Designing a minibinder against a MarR family regulator

The target is a MarR family transcriptional regulator from Glycomycetaceae.

Target sequence: MDSAMESVLLDKWHKTLTLYHELSCALESTLQELHGLGLSEFEVLERLRRYEAECERGSDECALKTLESRMHLSQSALSRTVSRLTNDGLVIRDINTTDRRAAMLKLTDEGRAKHEEAKPSHREVLAKFLD

Starting binder: SEEERRLRERIERLLARMERYARQWAQEEPEDPAAQAVLAIAERLAEAFRAGASAEELLRIVEEAMERHPDLPHDDQLSLHFLQQILEELIAAQ

Predicted starting complex, target first:
């Protein structure tokens, strides 16, 4: 790999980091300001909403352990996010095992409504930055 | 002005949310050093705001927190960056 190719790759990498930071900040501020919801909270709600039917049929897509592997959140960050969601009444833990990470997560009616309310704002921010 | 009033209302709402979540985390994990750090930051900002601290003093507290705690969880870093942006807007509006 030559020096010119290295420069192009590094420039793309730095631009990716900048975009990630700016987009994450914009999503956080918009979701908090308009909906009282953090970005990580929105992303958990969206994932649970997406797989809700499968999880009612026994899929493990809504297990805490599966969310850890799919969502680019650390175990501790996800646990905090889920705790905030459960304390706010948006998500329920359905614990049927000694392994808390195998616990299934379910949306409440309020969680479903909150996701639907916030989704247009989230998409608007994405379009601003990724279009 | 009305712009300044709106910005202060935004700051107040963010500080209240930060303080509530920080207290919840510290109650759930009282021996976690990160939980204690986030709680101390949130309480210091909220107390200063309620005491009438200037936007410049609040911004200094935020900047000190980010410098002293570069390894805060990502969500807490995002909240501090959001607060920093609002405070910079308030300073510019004054």
């Amino acid at each position: 790999m030559d020096s010119a190719m290295e420069s192009v790759l590094l420039d793309k990498w730095h631009k990716t980091l900048t975009l990630y930071h700016e987009l994450s900040c914009a999503l956080e501020s918009t979701l908090q300001e308009l909906h009282g919801l953090g970005l990580s909270e929105f992303e958990v709600l969206e994932r649970l909403r997406r797989y809700e039917a499968e999880c009612e049929r026994g899929s493990d897509e809504c297990a805490l352990k599966t969310l850890e592997s799919r969502m680019h959140l650390s175990q501790s960050a996800l646990s905090r996010t889920v705790s905030r969601l459960t304390n706010d009444g948006l998500v329920i833990r359905d614990i049927n095992t000694t392994d808390r990470r195998a616990a299934m997560l379910k949306l409440t009616d309020e969680g479903r409504a909150k996701h639907e309310e916030a989704k247009p704002s989230h998409r608007e921010v994405l379009a601003k930055f990724l279009d | 002005s009305e712009e300044e009033r709106r910005l202060r209302e935004r700051i107040e709402r963010l500080l209240a949310r930060m303080e509530r979540y920080a207290r919840q985390w510290a109650q759930e994990e009282p021996e976690d050093p990160a939980a204690q750090a986030v709680l101390a930051i949130a309480e210091r900002l909220a107390e200063a705001f309620r005491a009438g601290a200037s936007a410049e003093e609040l911004l200094r507290i935020v900047e000190e927190a980010m410098e002293r705690h570069p390894d805060l969880p990502h969500d807490d870093q995002l909240s501090l960056h959001f607060l920093q942006q609002i405070l910079e807007e308030l300073i510019a509006a004054q």

The structures and binding effects described here may be plausible, but all are computed rather than measured.

Round 1. Problem: Is the W25Y variant a stronger or weaker binder than the starting design, our first reference? Solution: Neither; it is predicted to be about on par, so the reference stays. Both rings rest against target R80 from the binder's helix 1, suggesting that the smaller aromatic covers this arginine adequately.

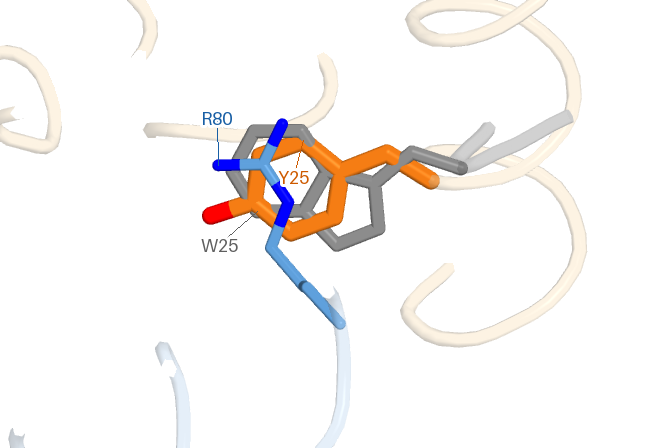
W25Y beside target R80, with the old side chain gray, the new one orange and the target blue. These views use one predicted model apiece and draw its polar contacts as dashes; some don't hold up in repeat predictions, and the text doesn't count them.

Round 2. Problem: True or false: R17Y, Q24E and E28L together weaken binding. Solution: True, predicted binding is far weaker. In the reference, R17 and Q24 of helix 1 hydrogen-bond to target Q32 and N87 respectively, while binder E28 only grazes the target. The variant cannot be placed reliably, so no single replacement can be blamed.

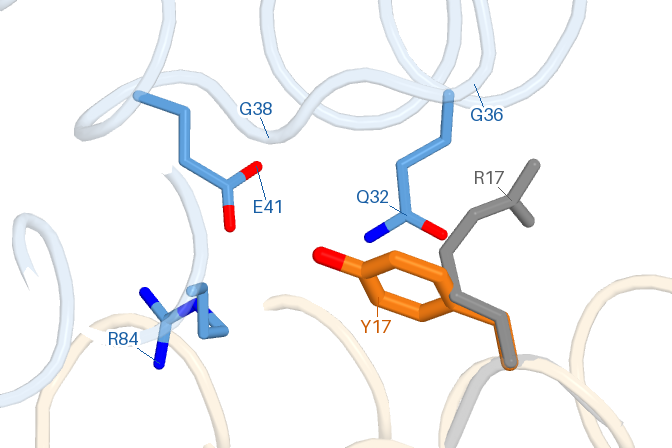
R17Y overlaid on the reference pose, near target Q32, E41 and R84.

Round 3. Problem: After E28R, D76E and L78Y, how well does this binder bind? Solution: Probably far less well, with no dependable modelled arrangement. On helix 4, D76 originally pairs with target R80, and L78 nestles against target S24, C25 and E28. Tyrosine may be too bulky there, though its effect is not isolated.

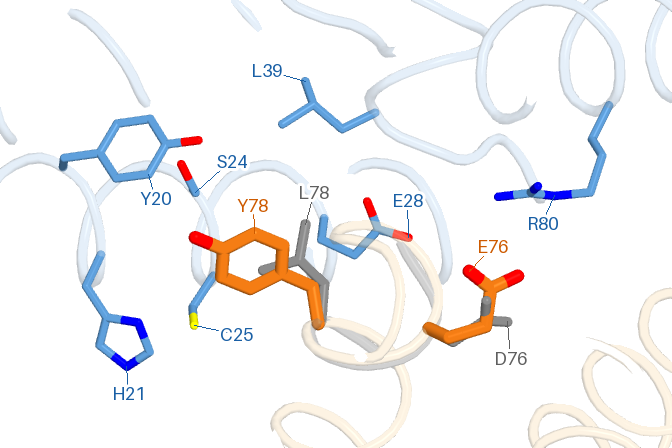
L78Y and D76E with target S24, C25, E28 and R80.

Round 4. Problem: Do R17I and F82Y weaken or strengthen binding? Solution: They weaken predicted binding greatly, leaving the binder's placement uncertain. Isoleucine cannot reproduce R17's hydrogen bond to target Q32, and tyrosine adds a hydroxyl where F82 meets target S29, Q32 and E33. Either could be responsible.

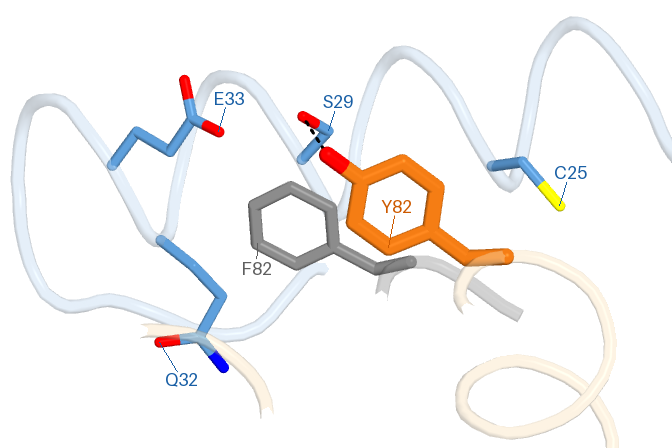
F82Y with target S29, Q32 and E33.

Round 5. Problem: Is the variant with H81N and E88Q a stronger or weaker binder than the reference? Solution: Stronger, by prediction, and it becomes the reference. On helix 4, H81 touches target H21 and C25, whereas the smaller N81 keeps only C25. Binder position 88 has no lasting contact before or after, so the contacts leave the gain unexplained.

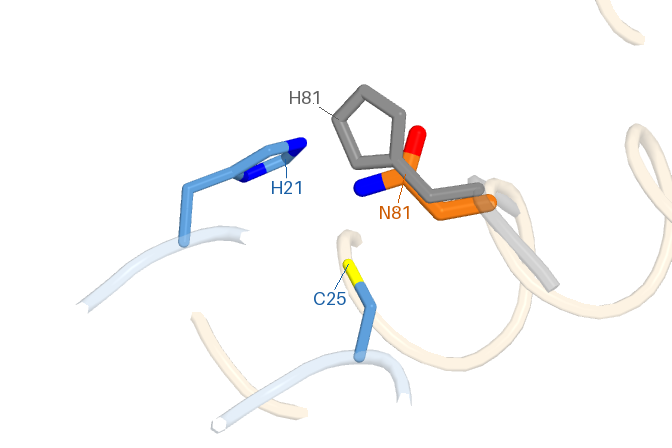
H81N with target H21 and C25.

Round 6. Problem: True or false: R17N makes this a weaker binder. Solution: True, it is predicted to be much weaker and has no trustworthy pose. In the reference, R17 hydrogen-bonds to target Q32, lies against target L37 and forms a salt bridge with target E41. Asparagine is also polar, but presumably lacks the necessary reach or charge.

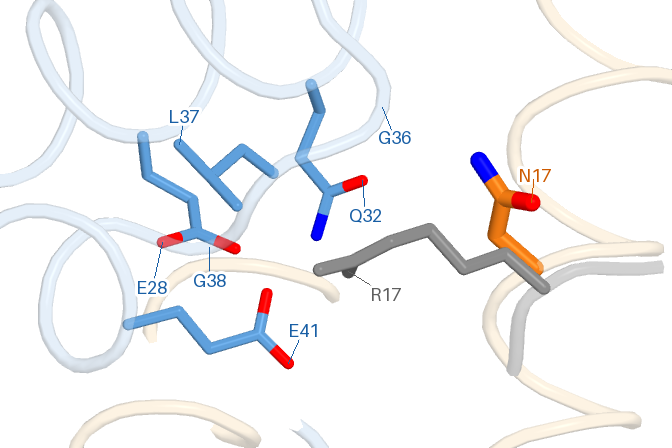
R17N with target Q32, L37 and E41.

Round 7. Problem: After R10P, D75N and F82I, how well does this binder bind? Solution: Far less well, the prediction suggests, and its position is unresolved. The replacements remove the charges that pair R10 with target E33 and D75 with target R84, plus the ring against target S29 and Q32. Proline may also distort helix 1.

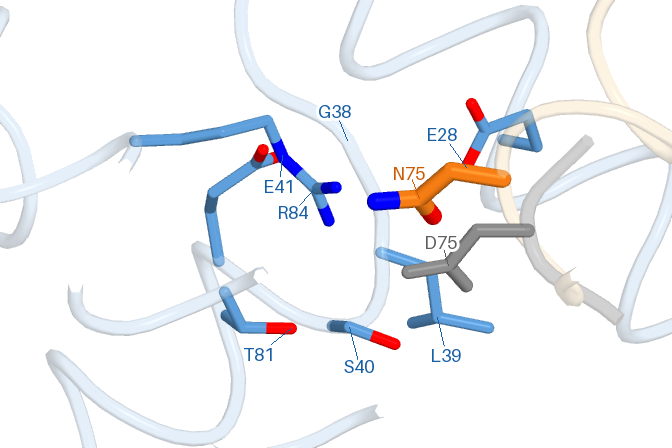
D75N overlaid on the reference pose, near target S40 and R84.

Round 8. Problem: Do R17F, E28A and L78F weaken or strengthen binding? Solution: They sharply weaken computed binding, and no convincing complex emerges. Phenylalanine cannot supply R17's polar links to target Q32 and E41, and may crowd L78's site beside target S24 and C25. Binder E28 has little contact to lose.

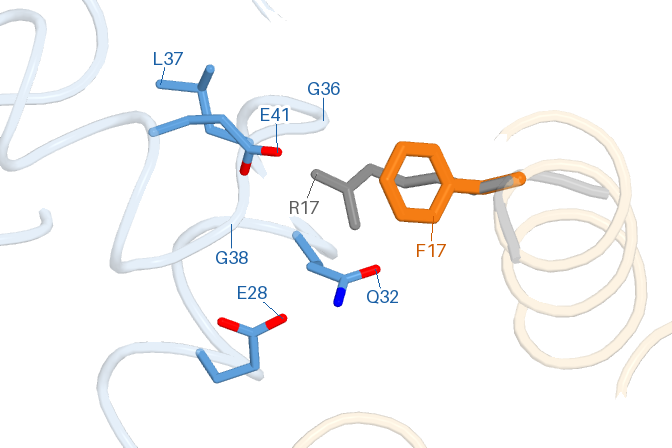
R17F overlaid on the reference pose, near target Q32, L37 and E41.

Round 9. Problem: Is the variant with Q24M, P73V and L78K a stronger or weaker binder? Solution: Far weaker in the prediction, with no settled pose. Methionine gives up the amide that bonds to target N87 and the S83 backbone, while lysine puts a charge into leucine's packing site. P73 only brushes target R80, but may shape the loop before helix 4.

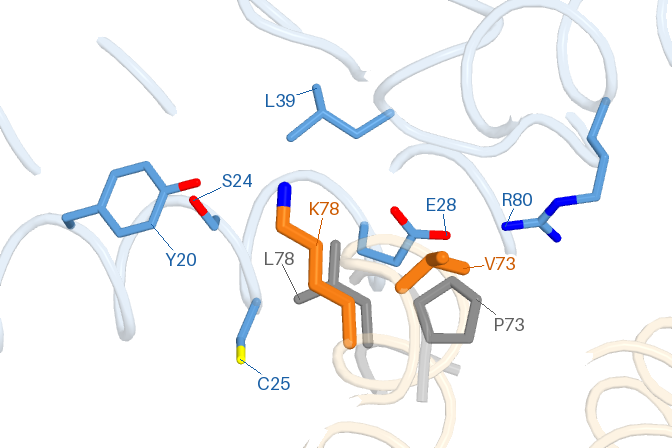
L78K and P73V with target S24, C25, E28 and R80.

Round 10. Problem: True or false: H74R makes this a weaker binder. Solution: False, it is predicted to be stronger and becomes the reference. H74, on helix 4, rests against target Y20 and hydrogen-bonds to it. Arginine keeps that bond, adds one to target S40, lies along target L39 and forms a salt bridge with target E43. Its length and positive charge likely explain the gain.

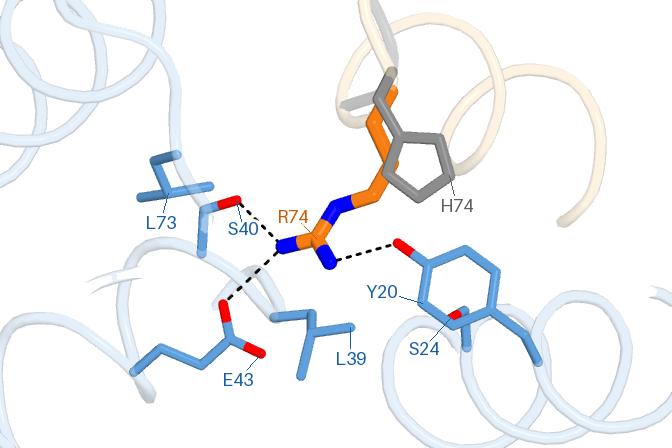
H74R with target Y20, L39, S40 and E43.

Round 11. Problem: After D76E, how well does this binder bind? Solution: It is expected to bind about as well as before, so the reference stands. Either acid pairs with target R80, suggesting some freedom in length. Helix 1 loses polar links to target G36 and D88 without an evident net cost.

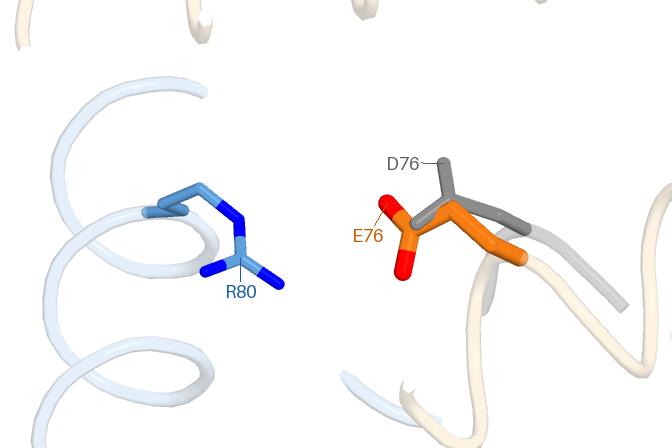
D76E with target R80.

Round 12. Problem: Do Y21R, Q24E and Q85D weaken or strengthen binding? Solution: They weaken modelled binding severely. Y21 leans on target R84 and hydrogen-bonds to target D88; arginine forms salt bridges with target E41 and D88 but brings like charge close to that R84. E24 loses the bonds to target S83 and N87, and D85 loses a glancing contact with target S29. Repulsion and lost hydrogen bonds, including R74's to target Y20, may outweigh the new bridges.

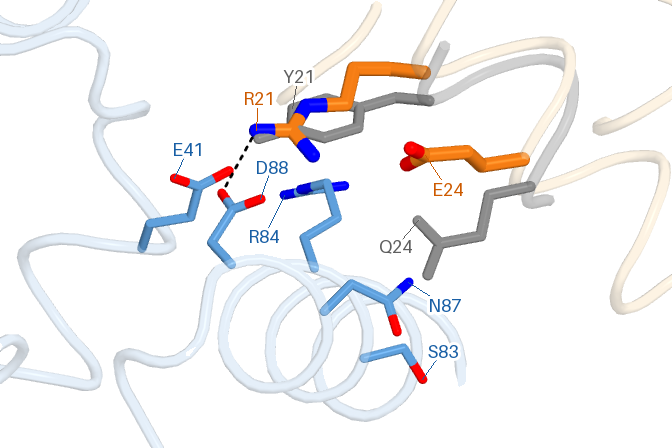
Y21R and Q24E with target E41, S83, R84, N87 and D88.

Round 13. Problem: Is the variant with D76E, L83A and Q84R a stronger or weaker binder? Solution: Stronger, as computed, and all three replacements carry forward. E76 retains the bridge to target R80, while binder positions 83 and 84 make no persistent contact either way. Elsewhere, R17 gains a bridge to target E28 and helix 1 sheds some hydrogen bonds. Since D76E alone is neutral, an indirect effect involving the other replacements is plausible.

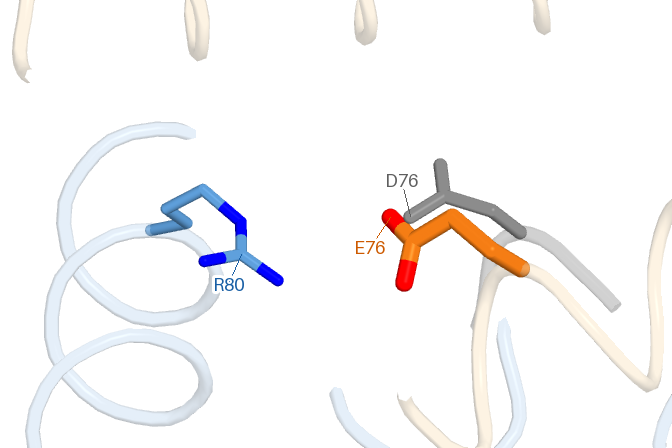
D76E beside target R80.

Round 14. Problem: True or false: R10Y, E28A and F82H together weaken binding. Solution: False, predicted binding strengthens, and this becomes the reference. H82 preserves the ring's packing against target S29, Q32 and E33 and adds a hydrogen bond to S29, as does binder Q85. Y10 still touches target E33 without the salt bridge, and A28 loses a marginal contact. The new bonds may help, but credit cannot be assigned separately.

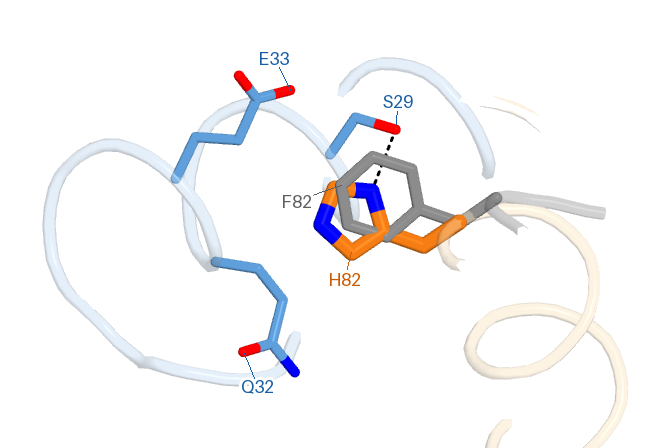
F82H with target S29, Q32 and E33.

Round 15. Problem: After R74Y, D75S and E76S, how well does this binder bind? Solution: Probably far less well; the prediction finds no reliable fit. The original residues pair with target E43, R84 and R80 respectively, so neutralizing this stretch likely removes an electrostatic anchor.

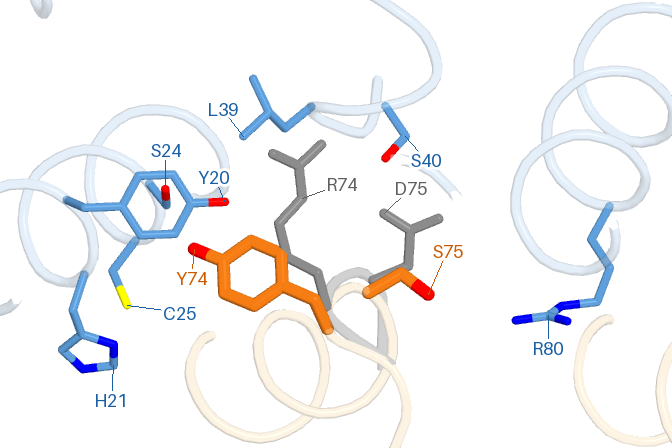
R74Y and D75S overlaid on the reference pose, near target Y20, L39, S40 and R80.

Round 16. Problem: Do D75F and E76D weaken or strengthen binding? Solution: They greatly weaken expected binding and leave the pose in doubt. Aspartate serves at position 76 in earlier references, so suspicion falls on D75F, whose bulky ring cannot replace the acid's bonds to target S40 and R84.

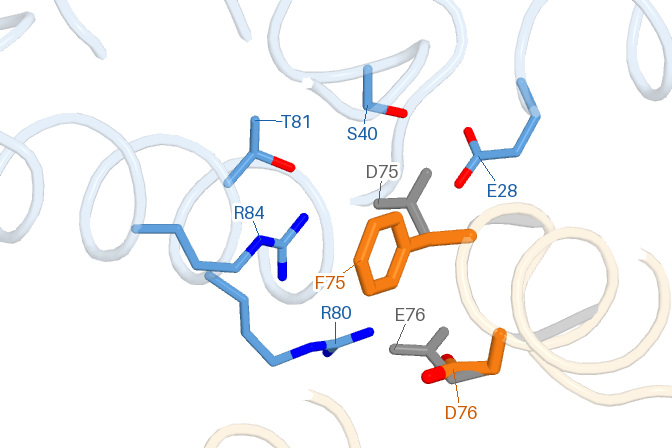
D75F and E76D overlaid on the reference pose, near target S40, R80 and R84.

Round 17. Problem: Is the variant with R17H, Y21K and E76S a stronger or weaker binder? Solution: Much weaker by prediction, with no clear placement. Histidine may fall short of R17's partner, target Q32. Lysine substitutes a positive charge for the ring beside target R84, and serine cannot keep the salt bridge to target R80.

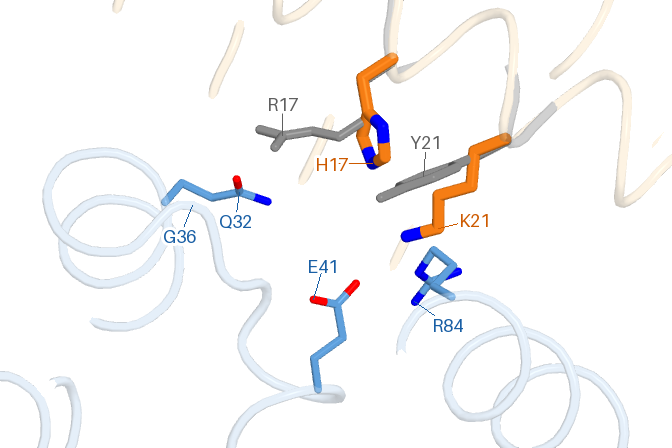
R17H and Y21K overlaid on the reference pose, near target Q32, E41 and R84.

Round 18. Problem: True or false: R17Q, E76Y and L78A together weaken binding. Solution: True, computed binding falls steeply, and the new contacts are uncertain. The replacements shorten the side chain reaching target Q32, remove the acid facing target R80, and trim the leucine lodged among target S24, C25, E28 and L39. Each could contribute.

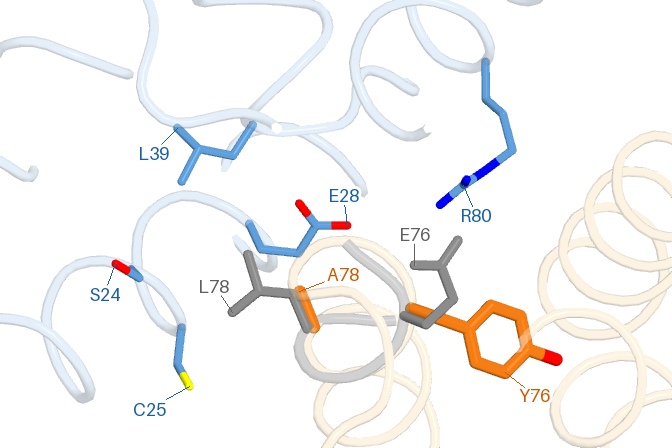
L78A and E76Y overlaid on the reference pose, near target S24, C25, L39 and R80.

Round 19. Problem: After Q85R, how well does this binder bind? Solution: About as well as before, according to the prediction, so Q85 stays. Both side chains hydrogen-bond from helix 4 to target S29, and the added charge finds no salt bridge.

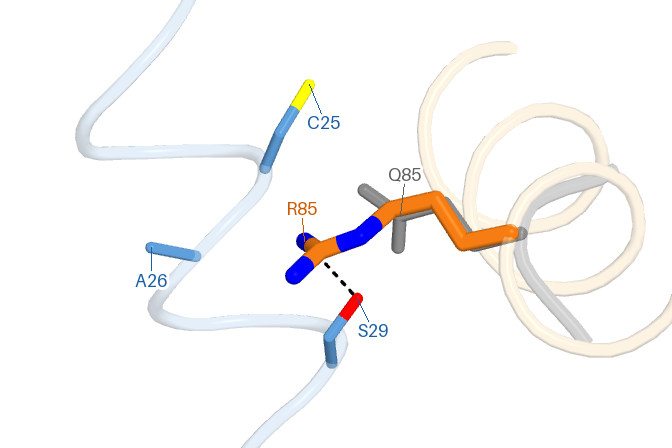
Q85R with target C25, A26 and S29.

The best design is the reference from round 14, predicted to bind far better than the start. It carries R10Y, E28A, H74R, D76E, H81N, F82H, L83A, Q84R and E88Q.

Final binder: SEEERRLREYIERLLARMERYARQWAQAEPEDPAAQAVLAIAERLAEAFRAGASAEELLRIVEEAMERHPDLPRDEQLSLNHARQILQELIAAQ

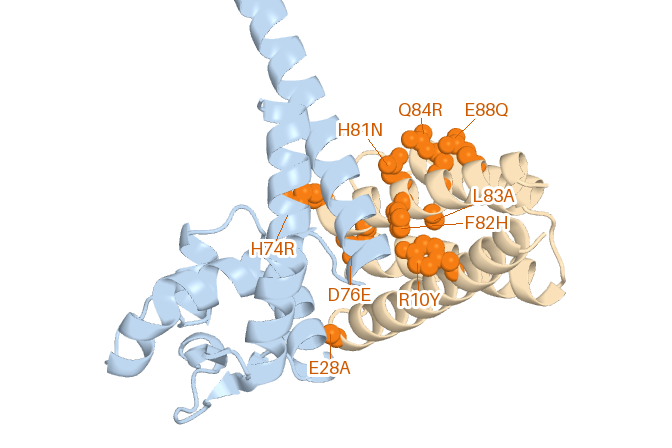
The final complex, with the target pale blue, the binder pale orange and side chains that differ from the start as orange spheres.

The predictions favor a charged stretch on binder helix 4: arginine at 74 for target Y20, L39, S40 and E43, aspartate at 75 for target S40 and R84, and either acid at 76 for target R80. H74R is the only gain traced to a single replacement. Farther along, they favor leucine at 78 beside target C25, with histidine at 82 and glutamine or arginine at 85 bonding to target S29.

On helix 1, they favor arginine at 17 for target Q32, tyrosine at 21 against target R84, and an aromatic ring at 25 against target R80. They argue against replacing R17 and, less directly because the evidence comes from combined replacements, against replacing Q24 or L78, removing the acids at 75 and 76, or putting positive charge at 21.